Client: The target site includes a tyrosine at the very end of the chain, a large aromatic ring beside the terminus. The protein is a metal-sulfur cluster assembly factor, and the binder is a nanobody, numbered sequentially along its chain.

Target: MSTLSLPSEAEVREALKTVYDPEIGINIVDLGLIYDVEVQEAGLVDINMTLTTPGCPLSHVIGEQVREALEGMPGITDVKLNLVWTPSWNPTMMSEDAKMELGMDQY

Starting binder: QVQLQESGGGLVQPGGSLRLSCAASGTVSRHGQMGWYRQAPGKERELVASILLGIYTEYAESVEGRFTISRDNVKNTLYLQMNSLKPEDTAMYYCRDNRHNSWGQGTQVTVSS

Modelled complex:
Amino acid sequence: MSTLSLPSEAEVREALKTVYDPEIGINIVDLGLIYDVEVQEAGLVDINMTLTTPGCPLSHVIGEQVREALEGMPGITDVKLNLVWTPSWNPTMMSEDAKMELGMDQY
Amino acid sequence: QVQLQESGGGLVQPGGSLRLSCAASGTVSRHGQMGWYRQAPGKERELVASILLGIYTEYAESVEGRFTISRDNVKNTLYLQMNSLKPEDTAMYYCRDNRHNSWGQGTQVTVSS
Repeated sequence: MSTLSLPSEAEVREALKTVYDPEIGINIVDLGLIYDVEVQEAGLVDINMTLTTPGCPLSHVIGEQVREALEGMPGITDVKLNLVWTPSWNPTMMSEDAKMELGMDQY
Repeated sequence: QVQLQESGGGLVQPGGSLRLSCAASGTVSRHGQMGWYRQAPGKERELVASILLGIYTEYAESVEGRFTISRDNVKNTLYLQMNSLKPEDTAMYYCRDNRHNSWGQGTQVTVSS
């Protein structure tokens, strides 16, 4: 039996910073693509996330990387990844670091 | 390094239209912010319009509704469609790739009767 020490939602979000959008080159957390994270008692992590462009062919690759990043964490037994389109993503959802990387803070 | 070349400026009467082009070459990033800036004599350079990820646009209040920024990802060219031009739009117009902090040389727009 695995240890029942479950990661916090914050620890899950931190682990997800290792997953990058391969076209933009910025991690999916700093891009604001993670809308909701719920860690359930049985070790199921339920994630609502989006993409910057609906129908992106890379959704499969990103999803696989999300699962890989989380399934190695102690206590996690499964990852449920929900791709959602409401609310629609927009640039204000990015972290300040991501906005700076894309040049948005420059006058 | 990104290299930017503006074109399409000129002399036009009030109420007229111009389309500016900015051809980009080199290590162009389609995902970083790009924009059009302008500088009139004796004034500070100001943002006119910006576009992020090729689709998210913002405009200065003074040009909203009259100007349209767009990008052709196949040609790596940034456009500014300028309609209902006013004498106050007279300026040197510059293209910028914000991610690389790269500027073009500018193209002059003069709106005069």

Consultant: That tyrosine is target Y107. The site also takes in the stretch before it, from E101 onward, the loop around E23 and I24, and a hydrophobic patch at W89 and P91. Every structure here, and every verdict on whether binding rises, falls or holds, is computed rather than measured.

Client: Binder Q33, in CDR1, shares a backbone hydrogen bond with target L102 and rests against M104. Does Q33W hurt predicted binding?

Consultant: Yes, it is predicted to hurt. The variant has no reliable docked arrangement, so contacts cannot say why, though the large indole may be hard to fit in these surroundings. The starting design remains the parent sequence.

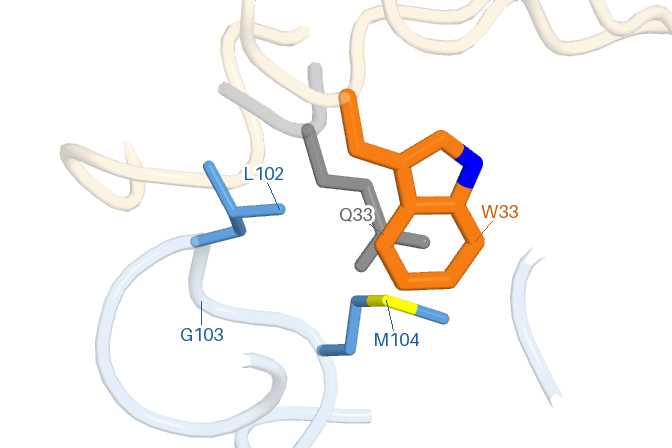
Q33W near target L102, G103 and M104, with the old side chain gray, the new one orange and target residues blue. These views use one predicted model apiece and draw its polar contacts as dashes; the text goes by what most predictions agree on, which may be fewer bonds.

Client: Next door, binder G32 only grazes target L102. Does G32R exceed, retain or fall short of the parent sequence's predicted binding?

Consultant: It falls short in the prediction, and its placement is uncertain. A long, charged side chain may find no room where glycine sits.

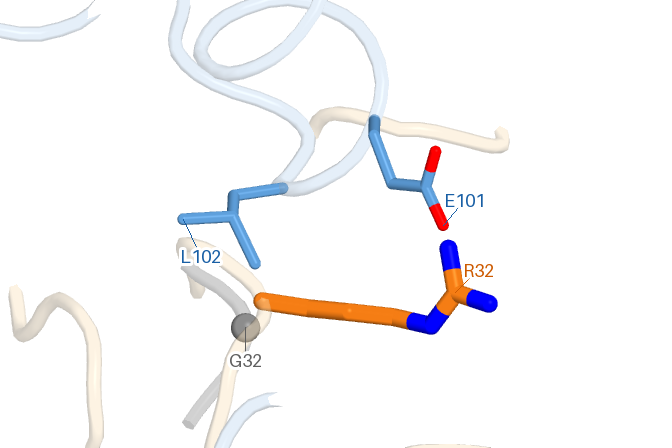
G32R beside target E101 and L102.

Client: Does G32L, at that same light contact with target L102, leave modelled binding unchanged?

Consultant: No, modelled binding goes down, again without a dependable complex. Since both charged and hydrophobic replacements lose, size or backbone flexibility seems the likelier issue.

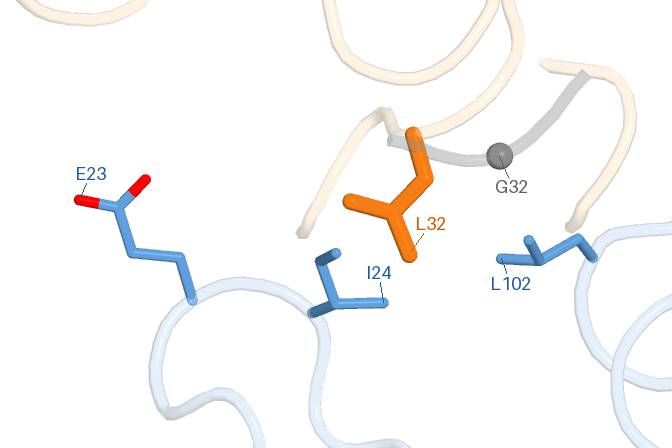
G32L with target E23, I24 and L102.

Client: Binder L52, in CDR2, nestles against target P91, L102 and M104. Would L52H strengthen the predicted grip?

Consultant: No, the predicted grip is much weaker, and no convincing binding mode emerges. Those three neighbors are nonpolar, so a polar imidazole probably suits them poorly. L52 stays.

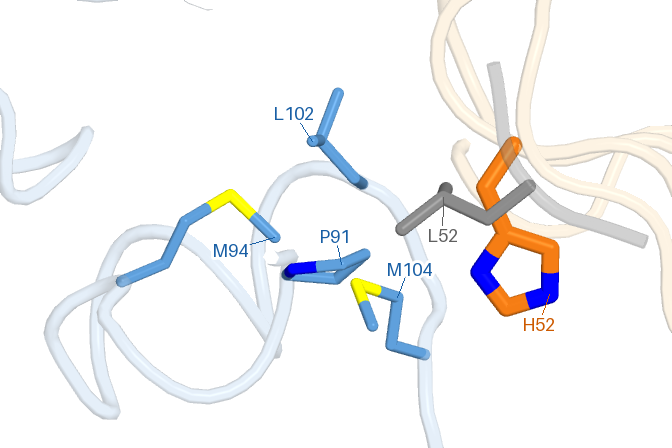
L52H among target P91, M94, L102 and M104.

Client: In CDR3, binder N98 lies against target G103 and hydrogen-bonds to its backbone, while its own backbone bonds to Q106. Is predicted binding diminished with N98G?

Consultant: No, it is predicted to be enhanced. Glycine gives up those bonds and merely brushes target G103, so the contacts do not explain the gain. Perhaps the loop settles more comfortably without a side chain here. N98G enters the parent sequence.

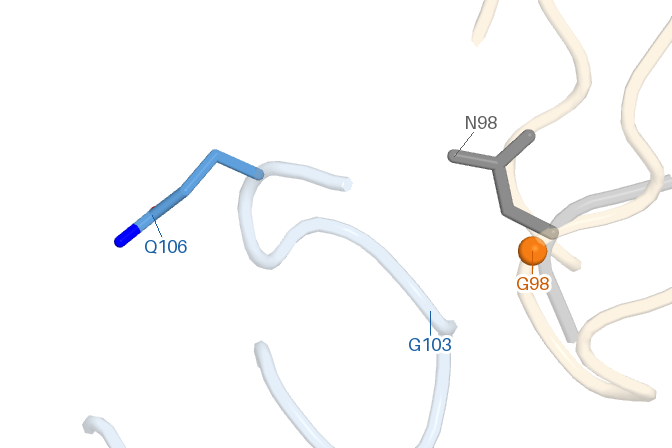
N98G beside target G103 and Q106.

Client: Binder Q33 still has its backbone bond to target L102 and its contact with M104. If Q33W were made now, would the modelled grip loosen?

Consultant: No, the modelled grip tightens. Tryptophan keeps the backbone bond and spreads across target G103, M104 and D105. Binder R99 gains bonds to the backbones of target I24 and L102, while binder H31 lets go of target E23. The only difference from the earlier attempt is N98G, which plausibly makes room for the ring. Q33W is carried forward.

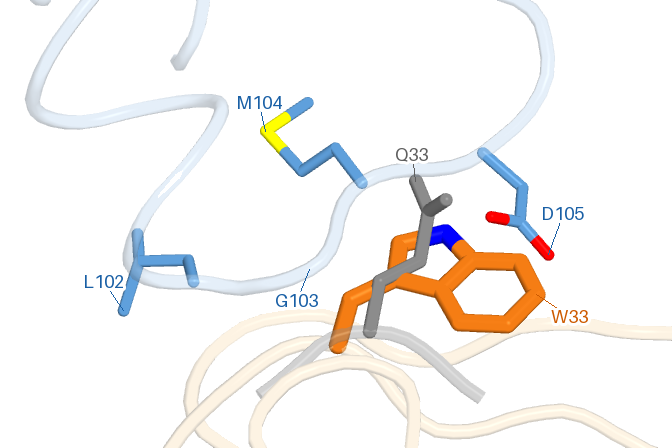
Q33W with target L102, G103, M104 and D105.

Client: Binder G32 skims target L102, W33 bonds to L102 and covers G103 to D105, and binder L53 contacts target I24, W89 and L102. Does G32S+W33Y+L53A hurt predicted binding?

Consultant: Yes, predicted binding suffers, and the binder shifts. Serine bonds to the backbone of target I24, but tyrosine reaches only G103 and M104, and alanine only I24. Lost hydrophobic coverage may be the cost, though no single substitution can be blamed.

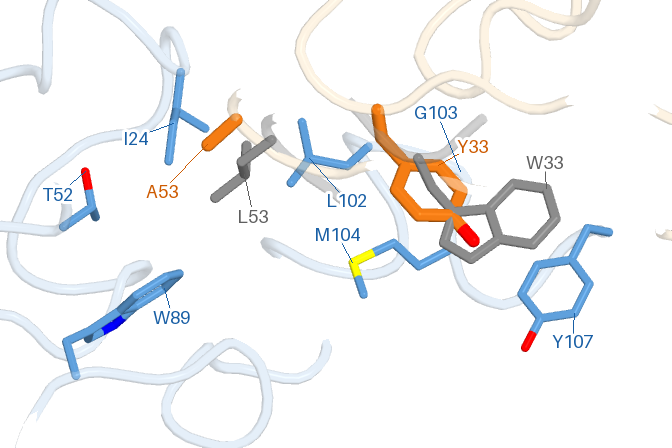
W33Y and L53A with target I24, W89, L102, G103 and M104.

Client: Binder H100, in CDR3, makes no lasting contact with the target. How does H100S compare with the parent sequence in predicted binding?

Consultant: It exceeds it in the prediction, although serine makes no lasting contact either. Elsewhere, binder H31 meets target E23, binder L47 meets target D105 and binder R96 bonds to the backbone of target G103, while W33 loses its bond to target L102. The effect looks indirect, perhaps through the shape of CDR3. H100S is kept.

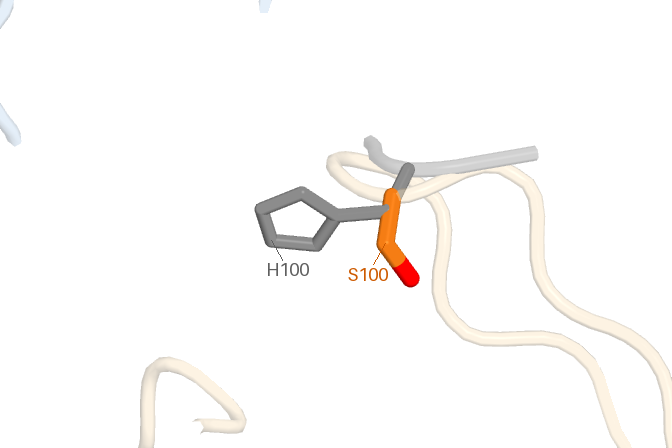
H100S, with no target residue close enough to be drawn.

Client: Binder E58 lies against target Y107 and bonds to it through its backbone. G98 grazes target L102 and G103, and R99 bonds to the backbones of target I24 and L102. Does E58M+G98Y+R99I leave predicted binding unchanged?

Consultant: No, predicted binding drops sharply, with no trustworthy complex. Crowding at binder position 98 and loss of the arginine are both plausible causes, but this step cannot separate the three substitutions.

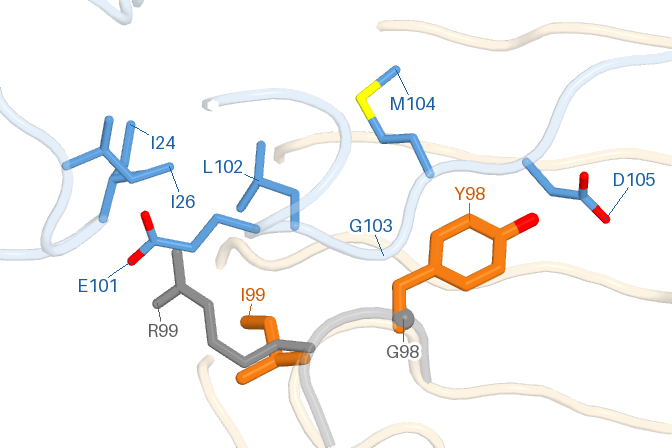
R99I and G98Y laid onto the parent sequence's pose, near target I24, I26 and E101 through D105.

Client: Binder I55, in CDR2, has no persistent partner on the target. Would I55R strengthen the modelled grip?

Consultant: No, modelled binding stays roughly where it was. Arginine reaches the backbone of target T52, but a hydrogen bond at the rim may do little more than replace one to water. The parent sequence keeps I55.

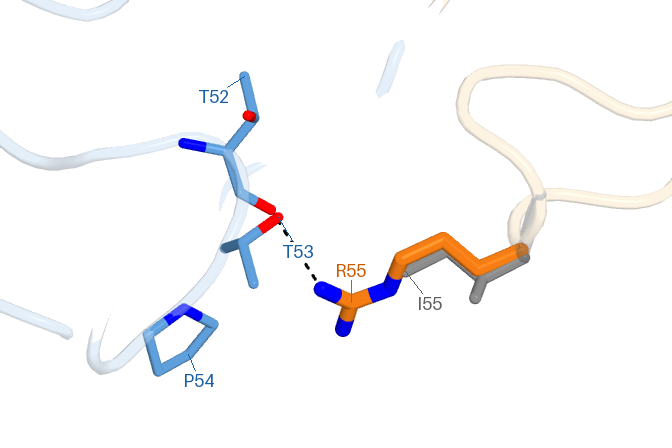
I55R near target T52, T53 and P54.

Client: Binder S29, G32 and Y59 lightly touch target E23, L102 and Y107, respectively. Is predicted binding diminished with S29Q+G32P+Y59F?

Consultant: Yes, the prediction is greatly diminished. Proline leans on target L102, but glutamine and phenylalanine hold no steady contact. Binder H31 also slips off target E23, and binder Y37 loses its hydrogen bond to target D105. Proline could distort CDR1, though its share of the loss is unknown.

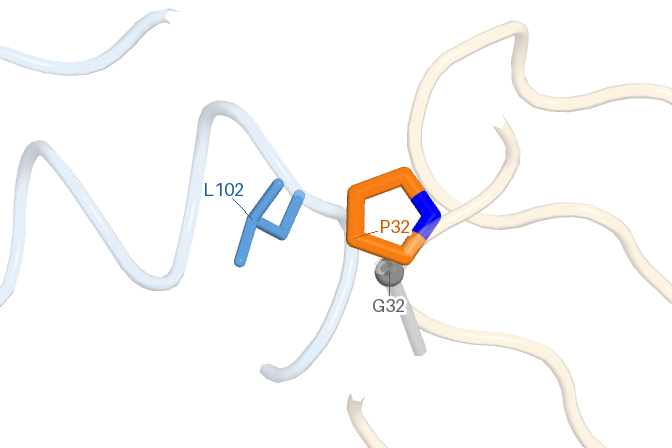
G32P beside target L102.

Client: Binder S50, in CDR2, hydrogen-bonds to target Y107 through both backbone and side chain. Would S50T lose grip in the model?

Consultant: No, its modelled grip stays about the same. Threonine only skims target Y107, and binder L52 leaves target M104, while binder L47 picks up target Q106. The serine bonds therefore seem dispensable, or compensated. S50 stays.

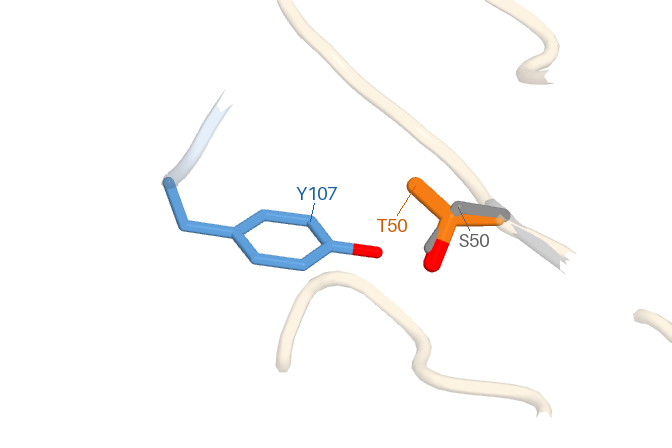
S50T next to target Y107.

Client: Binder G98 sits just within reach of target L102 and G103. Does G98D hurt predicted binding?

Consultant: Yes, it is predicted to hurt badly, and the binder finds no settled position. A carboxylate pressed toward the target's backbone could be unfavorable in both bulk and charge.

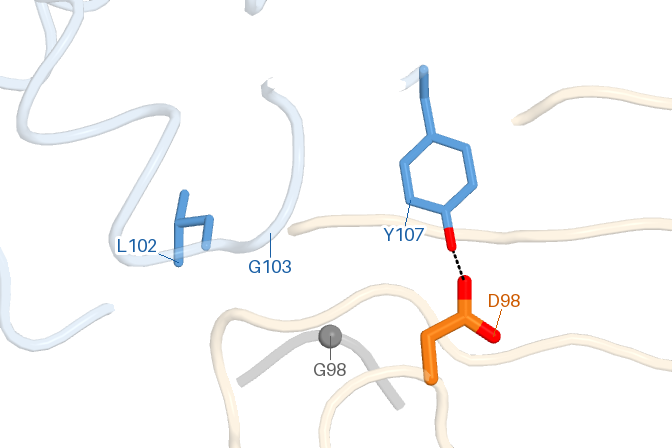
G98D with target L102, G103 and Y107.

Client: Serine is smaller and neutral. At the same glancing contact with target L102 and G103, does G98S exceed, retain or fall short of the parent sequence?

Consultant: It falls far short in predicted binding, also without a credible complex. Charge alone cannot be the explanation, then. The loop may need glycine's tiny size or its unusual backbone angles.

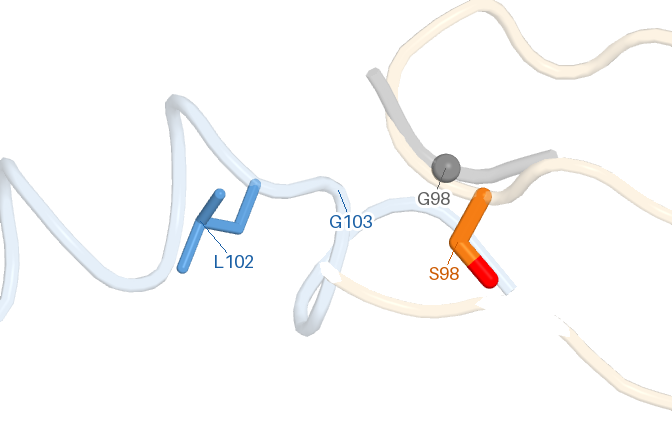
G98S beside target L102 and G103.

Client: Binder R99 bonds to the backbone of target I24 with its side chain, and to L102 with its own backbone. Does R99T leave computed binding unchanged?

Consultant: No, computed binding goes down. Threonine rests against target L102 but makes neither bond, and binder Y37 and L47 lose their packing against target D105. It is probably too short to tie the two target segments together as arginine does.

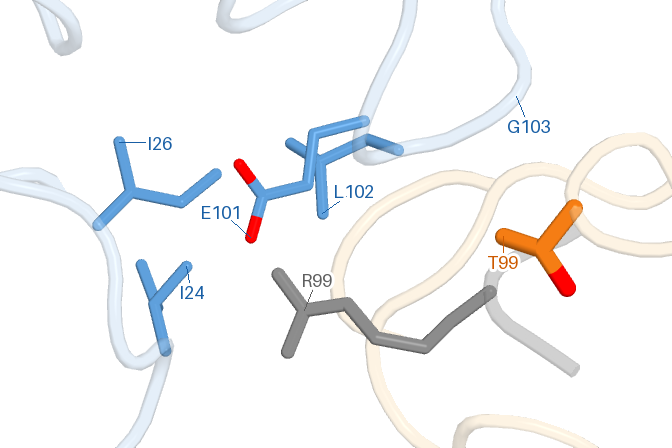
R99T with target I24, I26, E101, L102 and G103.

Client: Binder S50 bonds to target Y107, L52 contacts target P91 and M104, and R96 bonds to the backbone of target G103. Would S50W+L52W+R96Q strengthen the predicted grip?

Consultant: No, the predicted grip weakens greatly, leaving no dependable docking. Two tryptophans so close together may overfill the interface, but the loss of R96 could matter too.

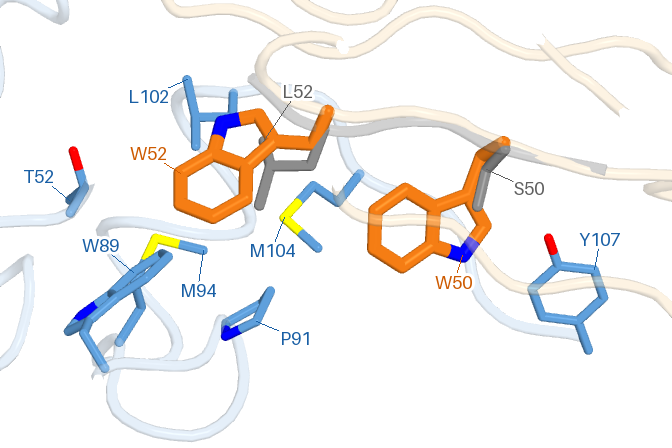
L52W and S50W laid onto the parent sequence's pose, near target W89, P91, M94, L102, M104 and Y107.

Client: Return to binder R99 and its bonds to target I24 and L102. Is modelled binding diminished with R99A?

Consultant: Yes, modelled binding is diminished. Alanine only brushes target E101, L102 and G103, and binder R96 loses its bond to target G103. As with threonine, binder W33 and L52 regain contact with target L102 without making up the loss, which suggests that arginine's reach matters.

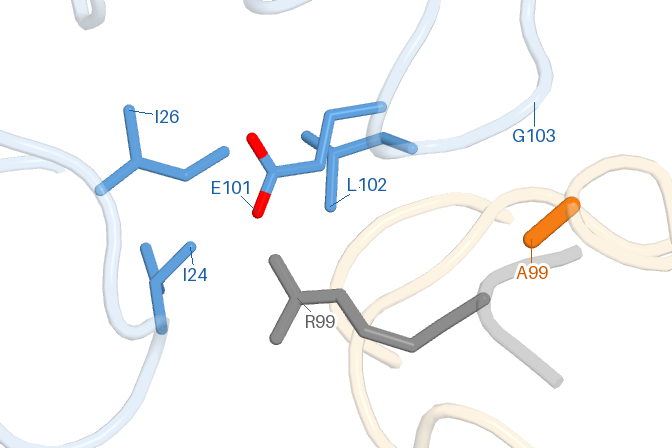
R99A with target I24, I26, E101, L102 and G103.

Client: If G98R replaced the glycine that skims target L102 and G103, would the predicted grip loosen?

Consultant: Yes, it is predicted to loosen greatly, with no well-defined complex. Acidic, neutral and basic side chains all lose heavily here, supporting a need for space or flexibility. G98 stays.

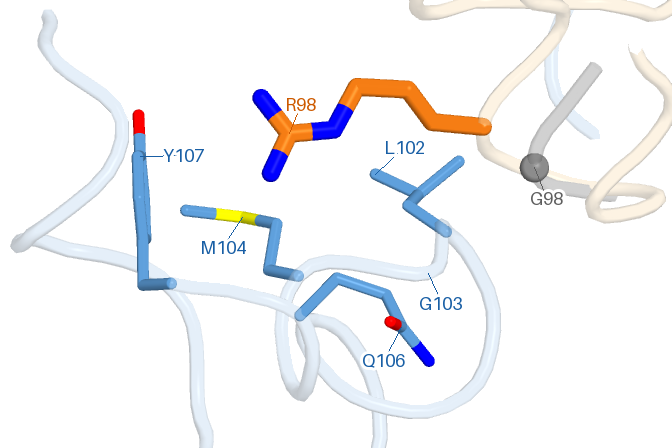
G98R among target L102, G103, M104, Q106 and Y107.

Client: Binder S29 grazes target E23, H31 touches and hydrogen-bonds to that glutamate, and I55 has no steady contact. Does S29Y+H31F+I55R hurt predicted binding?

Consultant: No, it is predicted to help greatly. Tyrosine lies across target E23, I24 and G25, while phenylalanine rests on E23 and shares a backbone bond with it. Between them, binder R30 gains a salt bridge and a backbone bond to target E23. R55 bonds to target T53 and the backbone of T52, a backbone contact that binder Y56 gives up. Since I55R alone changes little, the CDR1 pair probably contributes, but neither is isolated and all three may cooperate. All three are kept.

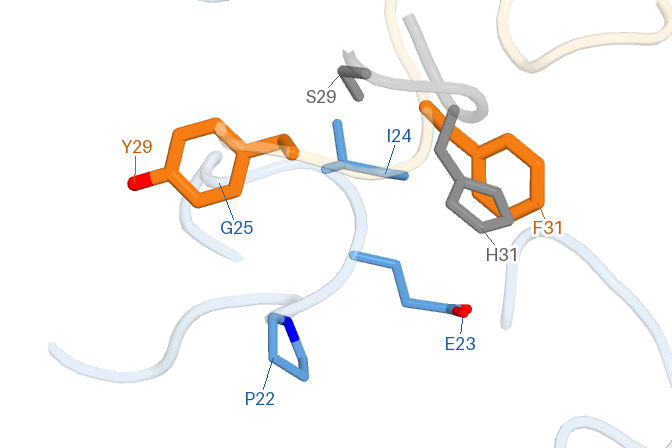
H31F and S29Y with target P22, E23, I24 and G25.

Client: Which design comes out best overall?

Consultant: The one with S29Y+H31F+Q33W+I55R+N98G+H100S. Its predicted binding is far better than the starting design's, and its interface is modelled with confidence.

Final binder: QVQLQESGGGLVQPGGSLRLSCAASGTVYRFGWMGWYRQAPGKERELVASILLGRYTEYAESVEGRFTISRDNVKNTLYLQMNSLKPEDTAMYYCRDGRSNSWGQGTQVTVSS

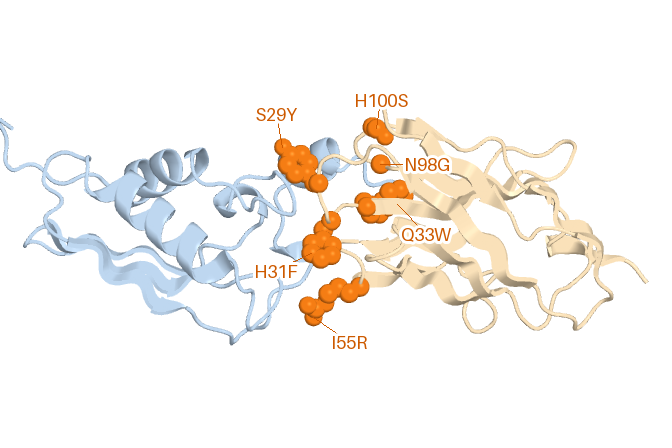
The whole final complex, with the target pale blue, the binder pale orange and side chains that differ from the start as orange spheres.

Client: What does this target want from a binder?

Consultant: The predictions favor covering the target's E23 to G25 loop with aromatic rings at binder positions 29 and 31, with R30 pairing with target E23. They favor nonpolar side chains, binder L52 and L53, along with Y56, over the patch around target W89 and P91. Along the target's tail, binder W33 covers M104 and D105, framework Y37 bonds to D105, and binder L47, S50 and E58 to A60 surround Y107.

In CDR3, they favor glycine at 98, which appears to let W33 fit, serine over histidine at 100, and a long arginine at 99 that links target I24 with E101 and L102. Binder positions 50 and 55 show some tolerance, accepting threonine and arginine respectively.

The predictions argue against a side chain at binder 98, bulk at 32, histidine at 52 and short replacements at 99. They also favor judging each substitution alongside its neighbors, since the same tryptophan loses in one parent sequence and gains in the next.